# A helical minibinder on a Thermoprotei Mrr domain protein

The starting design was an 82-residue minibinder that laid its second and third helices against the target, a type IV restriction endonuclease Mrr domain-containing protein from Thermoprotei. All structures and binding effects described here were computed, not measured.

Target sequence: MTLARVRYLQKQLIKRYGIIGKVASRYLEAGLSVRIRHPTRLGDAHIIVQGNGNRLVVEVYTSPKPLHPRDVQAVAEKAKLLNSKPVIVIYSGGRLKSRVTKEALEEATRLQVKIKRV

Starting design: SGFVEALFRVLERAVRRLLRKLGHKLTRAQIRIVHRLVREFKRHIRSKRLSRRTVRRAVRDIIRYIKRAIDIFVDINDMNNQ

The two are predicted to dock like this:
Amino acid sequence: MTLARVRYLQKQLIKRYGIIGKVASRYLEAGLSVRIRHPTRLGDAHIIVQGNGNRLVVEVYTSPKPLHPRDVQAVAEKAKLLNSKPVIVIYSGGRLKSRVTKEALEEATRLQVKIKRV
Amino acid sequence: SGFVEALFRVLERAVRRLLRKLGHKLTRAQIRIVHRLVREFKRHIRSKRLSRRTVRRAVRDIIRYIKRAIDIFVDINDMNNQ
């Protein structure tokens, strides 16, 4: 995969899926496959990532509110439904960043949810 | 071009530094992907007639992308060890 192809694909994904597409393009850069906005009975999974013997459900959190334990629980339930490992990506997009409460961090540890900031 | 090849040496040094620091956290397949990205990038740059500024920007961009890819690989590997 060349840099020009990566930039082109990133632009196309951002056009179609916005911030979720931008996050998905990072996994594509790493050589993994993605499926964006996959429908489930619990709502759309933002990104399903596959490769390297792994399957992840990646949910992109863009709210200015701090991440709450219920947000962590919701992603964990969706990942369980999809037999996948749950990841929350907090997208700051600028200088202001979403905060993660101590309670949400504890819940993420308990439920084995990876929280990542980009 | 001598300019382009000097910038490729900068890229190679940056990648070696990253792998020296983080390579023990990567699988052999993941390390091969990093090396493939460098090879494909050089091939792409050599096949085009790009300005010095464009090449300099592209080298900076690919180093950033490789750093991000390595971070994702480490995250995946950490989740697998849980």

Helix 3 supplied most of the interface. At one end, binder Asp61 paired with target Arg7, and Tyr65 lay against target Leu3, Val6 and Glu29. In the middle, binder Arg68, Ala69, Ile72 and Phe73 covered the target's helix from Arg26 to Ala30. Farther along, binder Asp75, Ile76, Met79 and Asn80 met the target's strands. On helix 2, binder Glu40, Phe41 and His44 rested on the target's N-terminus.

Each round was compared with the best design so far, called the reference.

## Round 1: Y65R

The model said that Y65R greatly strengthened the interface. The tyrosine had leaned on target Leu3, Val6 and Glu29; the arginine stayed against Glu29 and hydrogen-bonded to its backbone. Elsewhere, binder His44 picked up target Leu3, and binder Asp61 lost its salt bridge to target Arg7. A flexible, positive donor probably suited the surroundings of Glu29 better than a ring did. This variant became the reference.

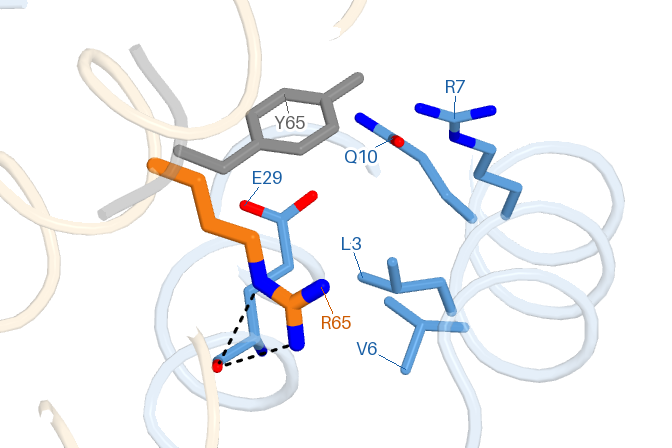
Y65R beside target Leu3, Val6, Arg7, Gln10 and Glu29, with the old side chain gray, the new one orange and the target's residues blue. In every panel, a dashed line is a polar contact in that particular model; the description keeps to bonds found in a majority of the models.

## Round 2: Q30R and R65E

In the variant carrying Q30R and R65E, the binder's predicted hold on the target was far weaker. Binder Gln30, on helix 2, had only grazed target Asn52, while Arg65 had engaged target Glu29. The variant could not be placed reliably, leaving no new contacts to read. Repulsion between the new glutamate and Glu29 was plausible, but neither mutation was tested alone. Both were dropped.

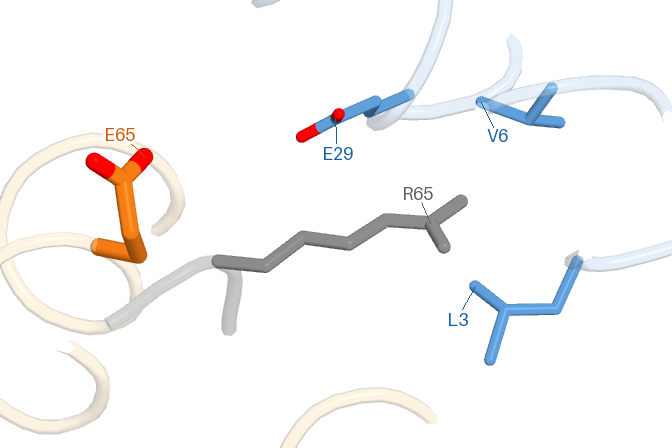
R65E with target Leu3, Val6 and Glu29.

## Round 3: D75A

The computed consequence of D75A was weakened binding. On helix 3, the aspartate had formed salt bridges with Lys114 and Lys116 on a target strand. Alanine, short and uncharged, hardly reached either lysine, so the lost charge pairing was the likely cost. Asp75 stayed.

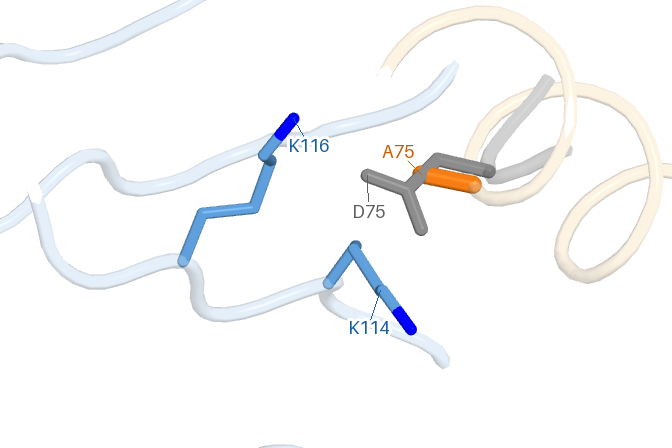
D75A with target Lys114 and Lys116.

## Round 4: A69V

With A69V in place, the binder was predicted to outbind the reference. The alanine, midway along the helix 3 interface, had touched only target Ala30. Valine reached Glu29 as well, and binder Ile72 regained a contact with target Ala30. The extra methyl groups seemed to fill spare room between the helices. Val69 was carried forward alongside Arg65.

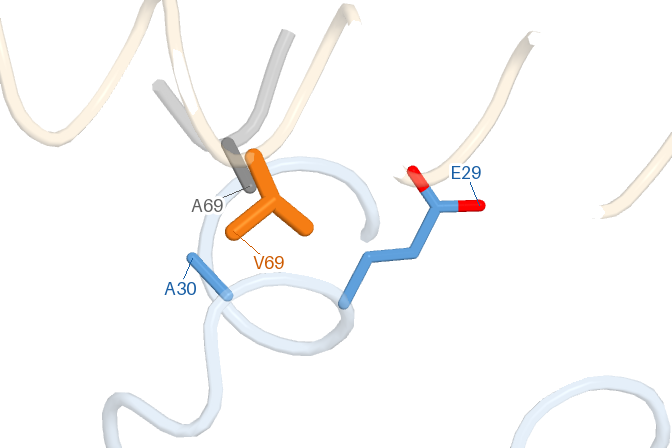
A69V with target Glu29 and Ala30.

## Round 5: F73V

In the presence of F73V, modelled binding was diminished. One turn beyond binder Val69, the phenylalanine ring had rested on target Ala30, whereas valine made no lasting contact. Hydrophobic character was apparently not enough without the length to cross the gap, and Phe73 was retained.

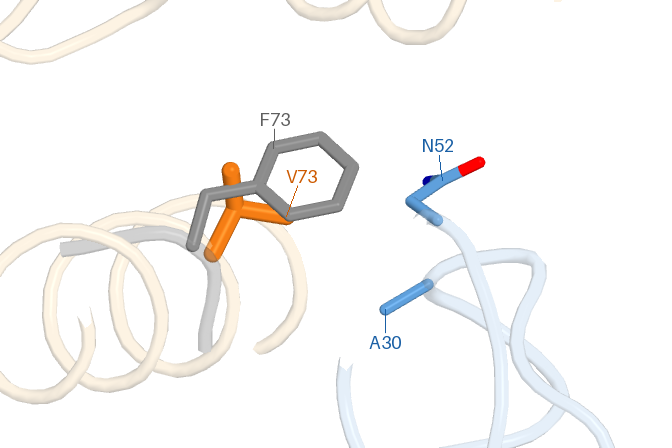
F73V with target Ala30 and Asn52.

## Round 6: R68K

The R68K variant was predicted to be a far weaker binder than the reference. There, binder Arg68 on helix 3 had lain against target Arg26 despite their like charges, and had formed a salt bridge with target Glu29. Lysine lost both interactions but remained near the charge of Arg26. Binder Arg65 took up a bridge to Glu29, while Ile72 slipped off target Ala30. The flat guanidinium group, which can stack on another arginine, probably offered something that charge alone could not. Arg68 stayed.

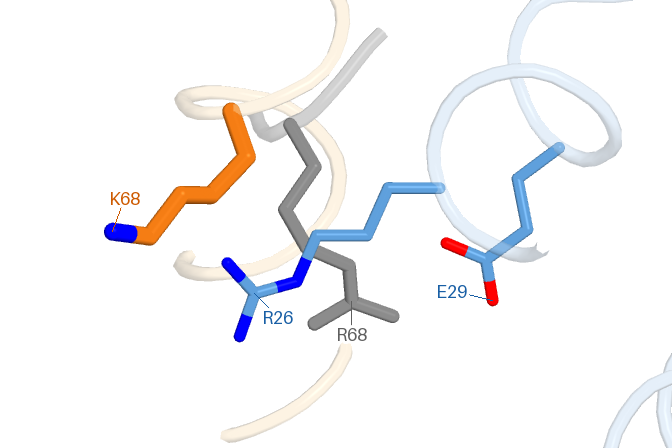
R68K with target Arg26 and Glu29.

## Round 7: F73R

According to the model, F73R severely weakened the interface. Arginine exchanged the ring's packing against target Ala30 for a hydrogen bond to that residue's backbone and a contact with target Leu32. Binder Ile76 also reached Leu32, and Arg65 paired with target Glu29. These additions did not compensate, perhaps because a charged group was a poor cover for the alanine's nonpolar surface. The mutation was discarded.

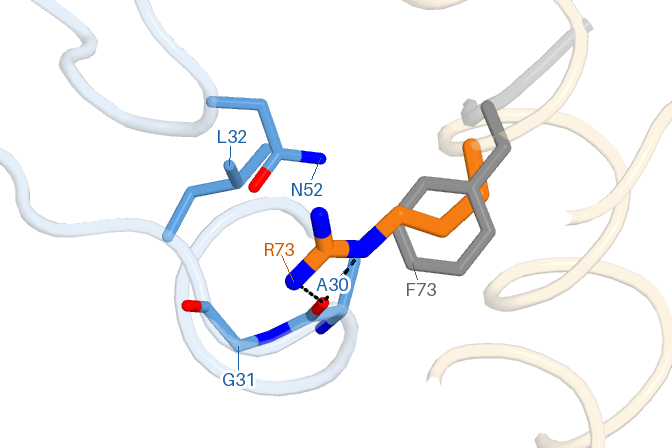
F73R with target Ala30, Gly31, Leu32 and Asn52.

## Round 8: L37R

In the L37R variant, the computed hold on the target was essentially unchanged. The leucine on helix 2 had made no consistent contact, and arginine reached across to hydrogen-bond with the backbone of target Glu29. Binder Arg65 gained a hydrogen bond to target Gln10 and a salt bridge to Glu29, but also came near the positive target Arg7. Gains and costs may have cancelled, and the reference stood.

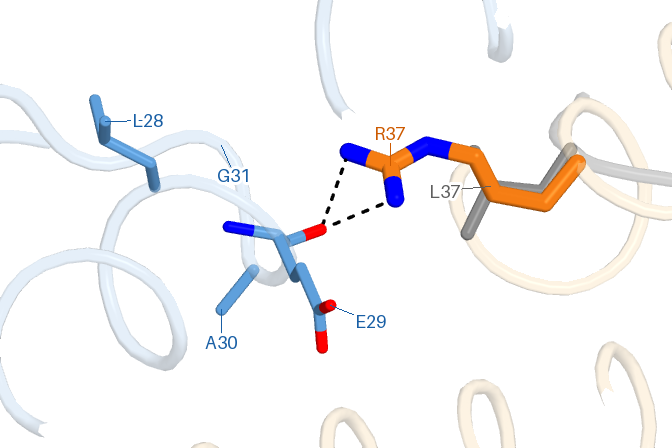
L37R with target Leu28, Glu29, Ala30 and Gly31.

## Round 9: I62R

The predicted result of I62R was binding preserved at about the same level. At this helix 3 position, isoleucine and arginine alike only brushed target Leu3. Binder Arg65 hydrogen-bonded to target Gln10 and pressed against the like-charged target Arg7. The new side chain seemed to have found no partner of its own, and it was not kept.

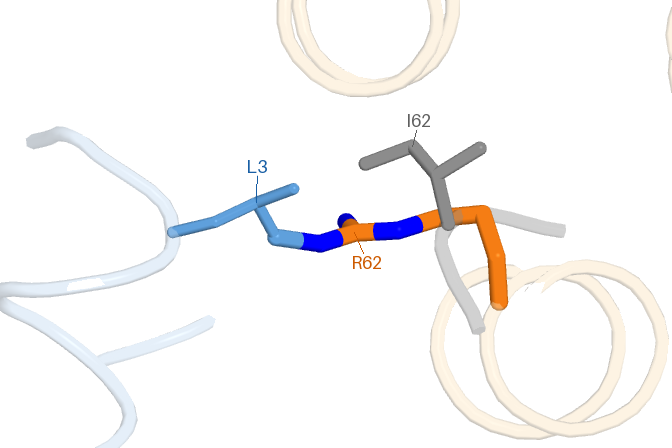
I62R with target Leu3.

## Round 10: F73W

With F73W in place, the binder roughly matched the reference in predicted binding. Tryptophan covered target Ala30 as phenylalanine had, and added a hydrogen bond to its backbone. Taken with the valine and arginine variants, this suggested that an aromatic ring against Ala30 mattered and that the hydrogen bond added little. Phe73 remained.

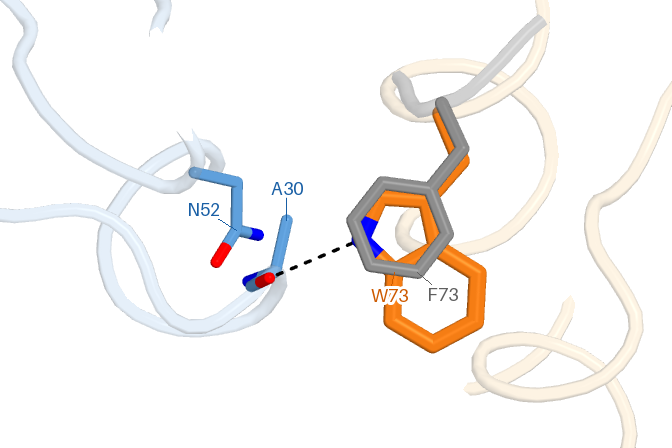
F73W with target Ala30 and Asn52.

## Round 11: I33H

With I33H present, binding appeared enhanced in the model. The isoleucine on helix 2 had lacked a stable partner on the target. Histidine settled against target Ala30 and hydrogen-bonded to the backbone of Glu29. A compact polar ring can pack and donate a hydrogen bond at once, which probably suited the end of this target helix. His33 joined Arg65 and Val69 in the reference.

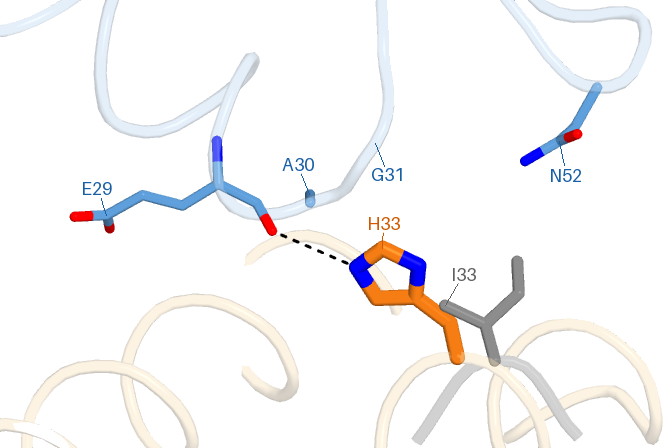
I33H with target Glu29, Ala30, Gly31 and Asn52.

## Round 12: R43K

The R43K variant was scarcely different from the reference in computed binding. Neither side chain at this helix 2 position engaged the target persistently. The same exchange had been costly at binder position 68, but here there was apparently no interaction to lose. The reference was unchanged.

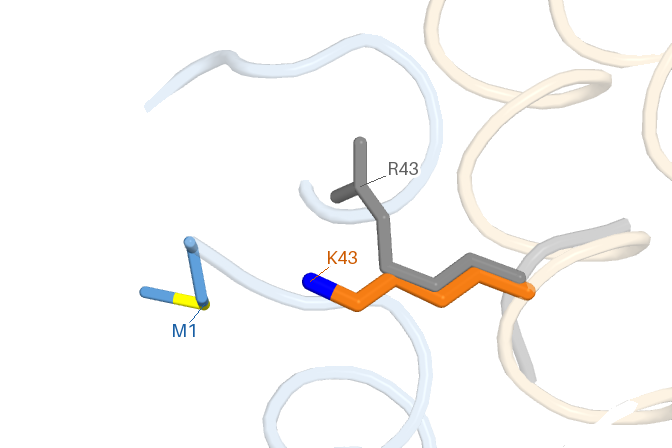
R43K with target Met1.

## Round 13: L37R and D78E

The model said that L37R with D78E left the interface about as strong as before. Binder Leu37 had skimmed target Leu3 and Glu29, and arginine again bonded to the Glu29 backbone. On helix 3, Asp78 had made no regular contact, while the longer glutamate formed a salt bridge with target Lys114. Binder Asp61 recovered its bridge to target Arg7, but Arg68 lost its own to target Glu29. The added contacts did not explain the flat result, and the pair was set aside.

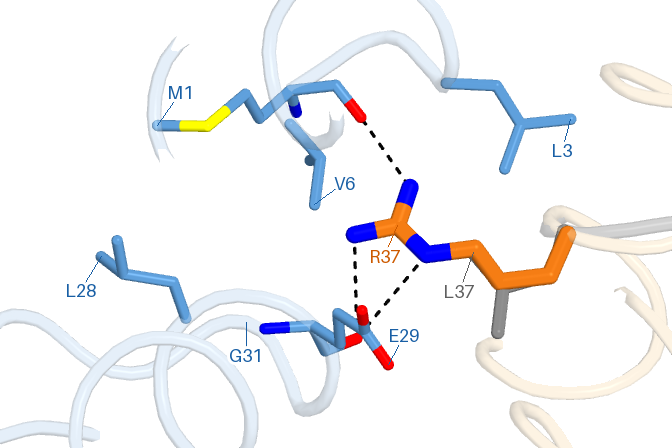
L37R with target Met1, Leu3, Val6, Leu28, Glu29 and Gly31.

## Round 14: N80L

In the N80L variant, the modelled grip on the target was much weaker. Near the end of helix 3, the asparagine had hydrogen-bonded to target Asn54 and Lys85. Leucine could only lean on Asn54, and binder Ile76 lost its contact with that residue. Since the two side chains are similar in size, the missing polar amide was the likely cause. Asn80 stayed.

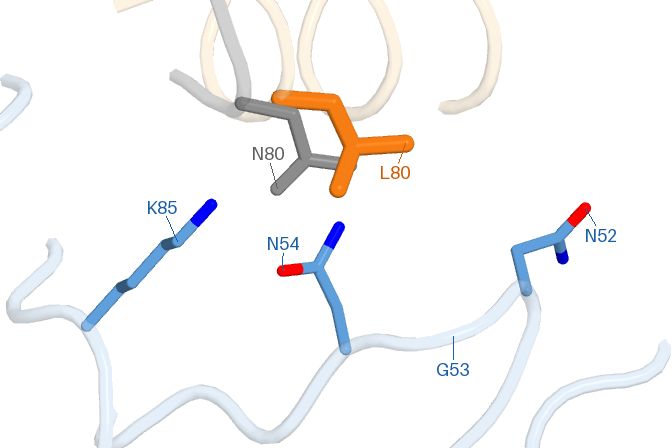
N80L with target Asn52, Gly53, Asn54 and Lys85.

## Round 15: I76Y

The consequence predicted for I76Y was sharply weakened binding. The helix 3 isoleucine had fitted against target Asn54 and Leu56. Tyrosine kept those contacts, extended to target Leu32 and Gly51, and hydrogen-bonded to the backbones of Gly51 and Asn54. Binder Glu40 also gained a bond to the backbone of target Leu3.

However, binder Asn80 lost its hydrogen bonds to target Asn54 and Lys85 and merely rested against Asn54. The bulky ring may have displaced the same bonds that N80L had removed. Ile76 was retained.

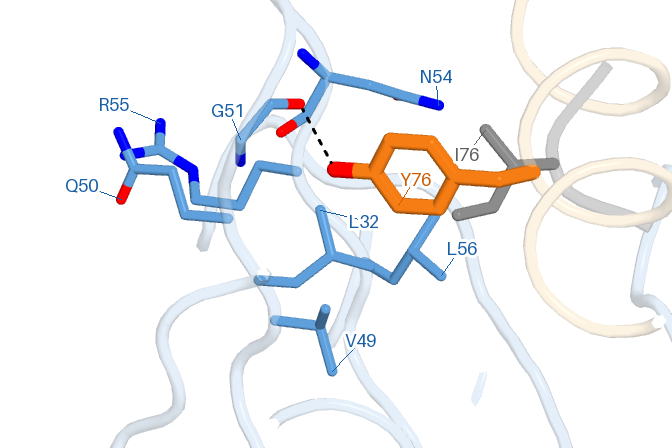
I76Y with target Leu32, Gly51, Asn54 and Leu56 among the residues drawn.

## Round 16: L37R and I62R

With L37R and I62R together, the binder was computed to outbind the reference. Both original side chains had only grazed the target. Now Arg37 hydrogen-bonded to the backbones of target Met1, Leu28 and Glu29, Arg62 formed a salt bridge with Glu29 despite the nearby target Arg7, and both lay against target Leu3.

New hydrogen bonds joined binder His33 to the target's Ala30 backbone, binder Glu40 to its Leu3 backbone, and binder Arg65 to its Gln10. In exchange, binder Phe41 left target Leu3, Ile72 left target Ala30, and Arg68 gave up its bridge to target Glu29.

Each mutation had been neutral alone, so the arginines may have helped position each other. Those single variants lacked His33, though, so its influence could not be excluded. Both mutations were kept.

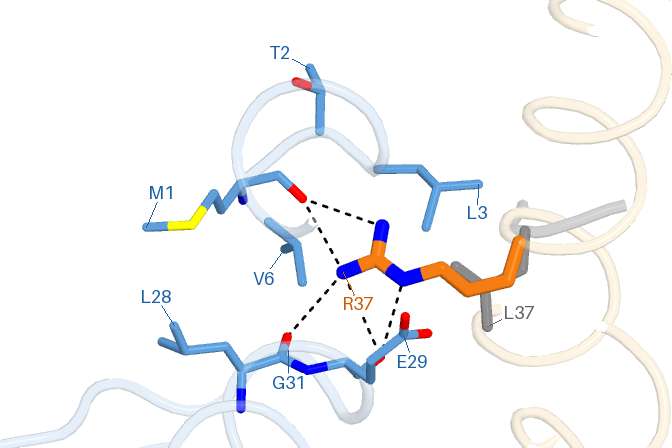
L37R with target Met1, Thr2, Leu3, Val6, Leu28, Glu29 and Gly31.

## The final design

The best design of the series carried I33H, L37R, I62R, Y65R and A69V. It ranked far above the start in predicted binding, and its interface was modelled with confidence.

Final sequence: SGFVEALFRVLERAVRRLLRKLGHKLTRAQIRHVHRRVREFKRHIRSKRLSRRTVRRAVRDRIRRIKRVIDIFVDINDMNNQ

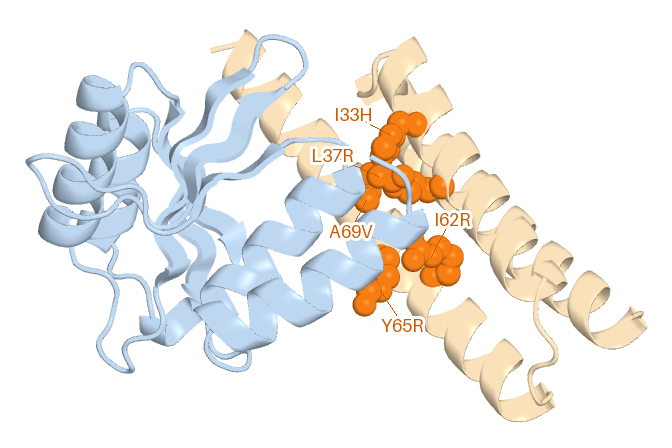
The whole final complex, with the target pale blue, the binder pale orange and the side chains that differ from the start shown as orange spheres.

## What this target wants from a binder

The predictions favored surrounding target Glu29 and the neighboring backbone with hydrogen-bond donors and positive charge: arginine at binder position 65, histidine at 33, and arginines at 37 and 62 as a pair. Beside target Arg26, they preferred arginine to lysine at 68. Over target Ala30, they favored close nonpolar packing, with valine at 69 and an aromatic ring at 73.

Along the target's strands, they favored an acid at binder position 75 facing Lys114 and Lys116, a compact hydrophobic residue at 76, and an amide at 80 bonding to Asn54 and Lys85. Binder Met79 also packed there but was never varied.

The changes to avoid, by these predictions, were shortening or charging binder position 73, removing the acid at 75 or the amide at 80, crowding 76 with a large ring, and possibly placing an acid at 65. Extra contacts alone were a poor guide, since several variants added them and ranked no higher, or far lower.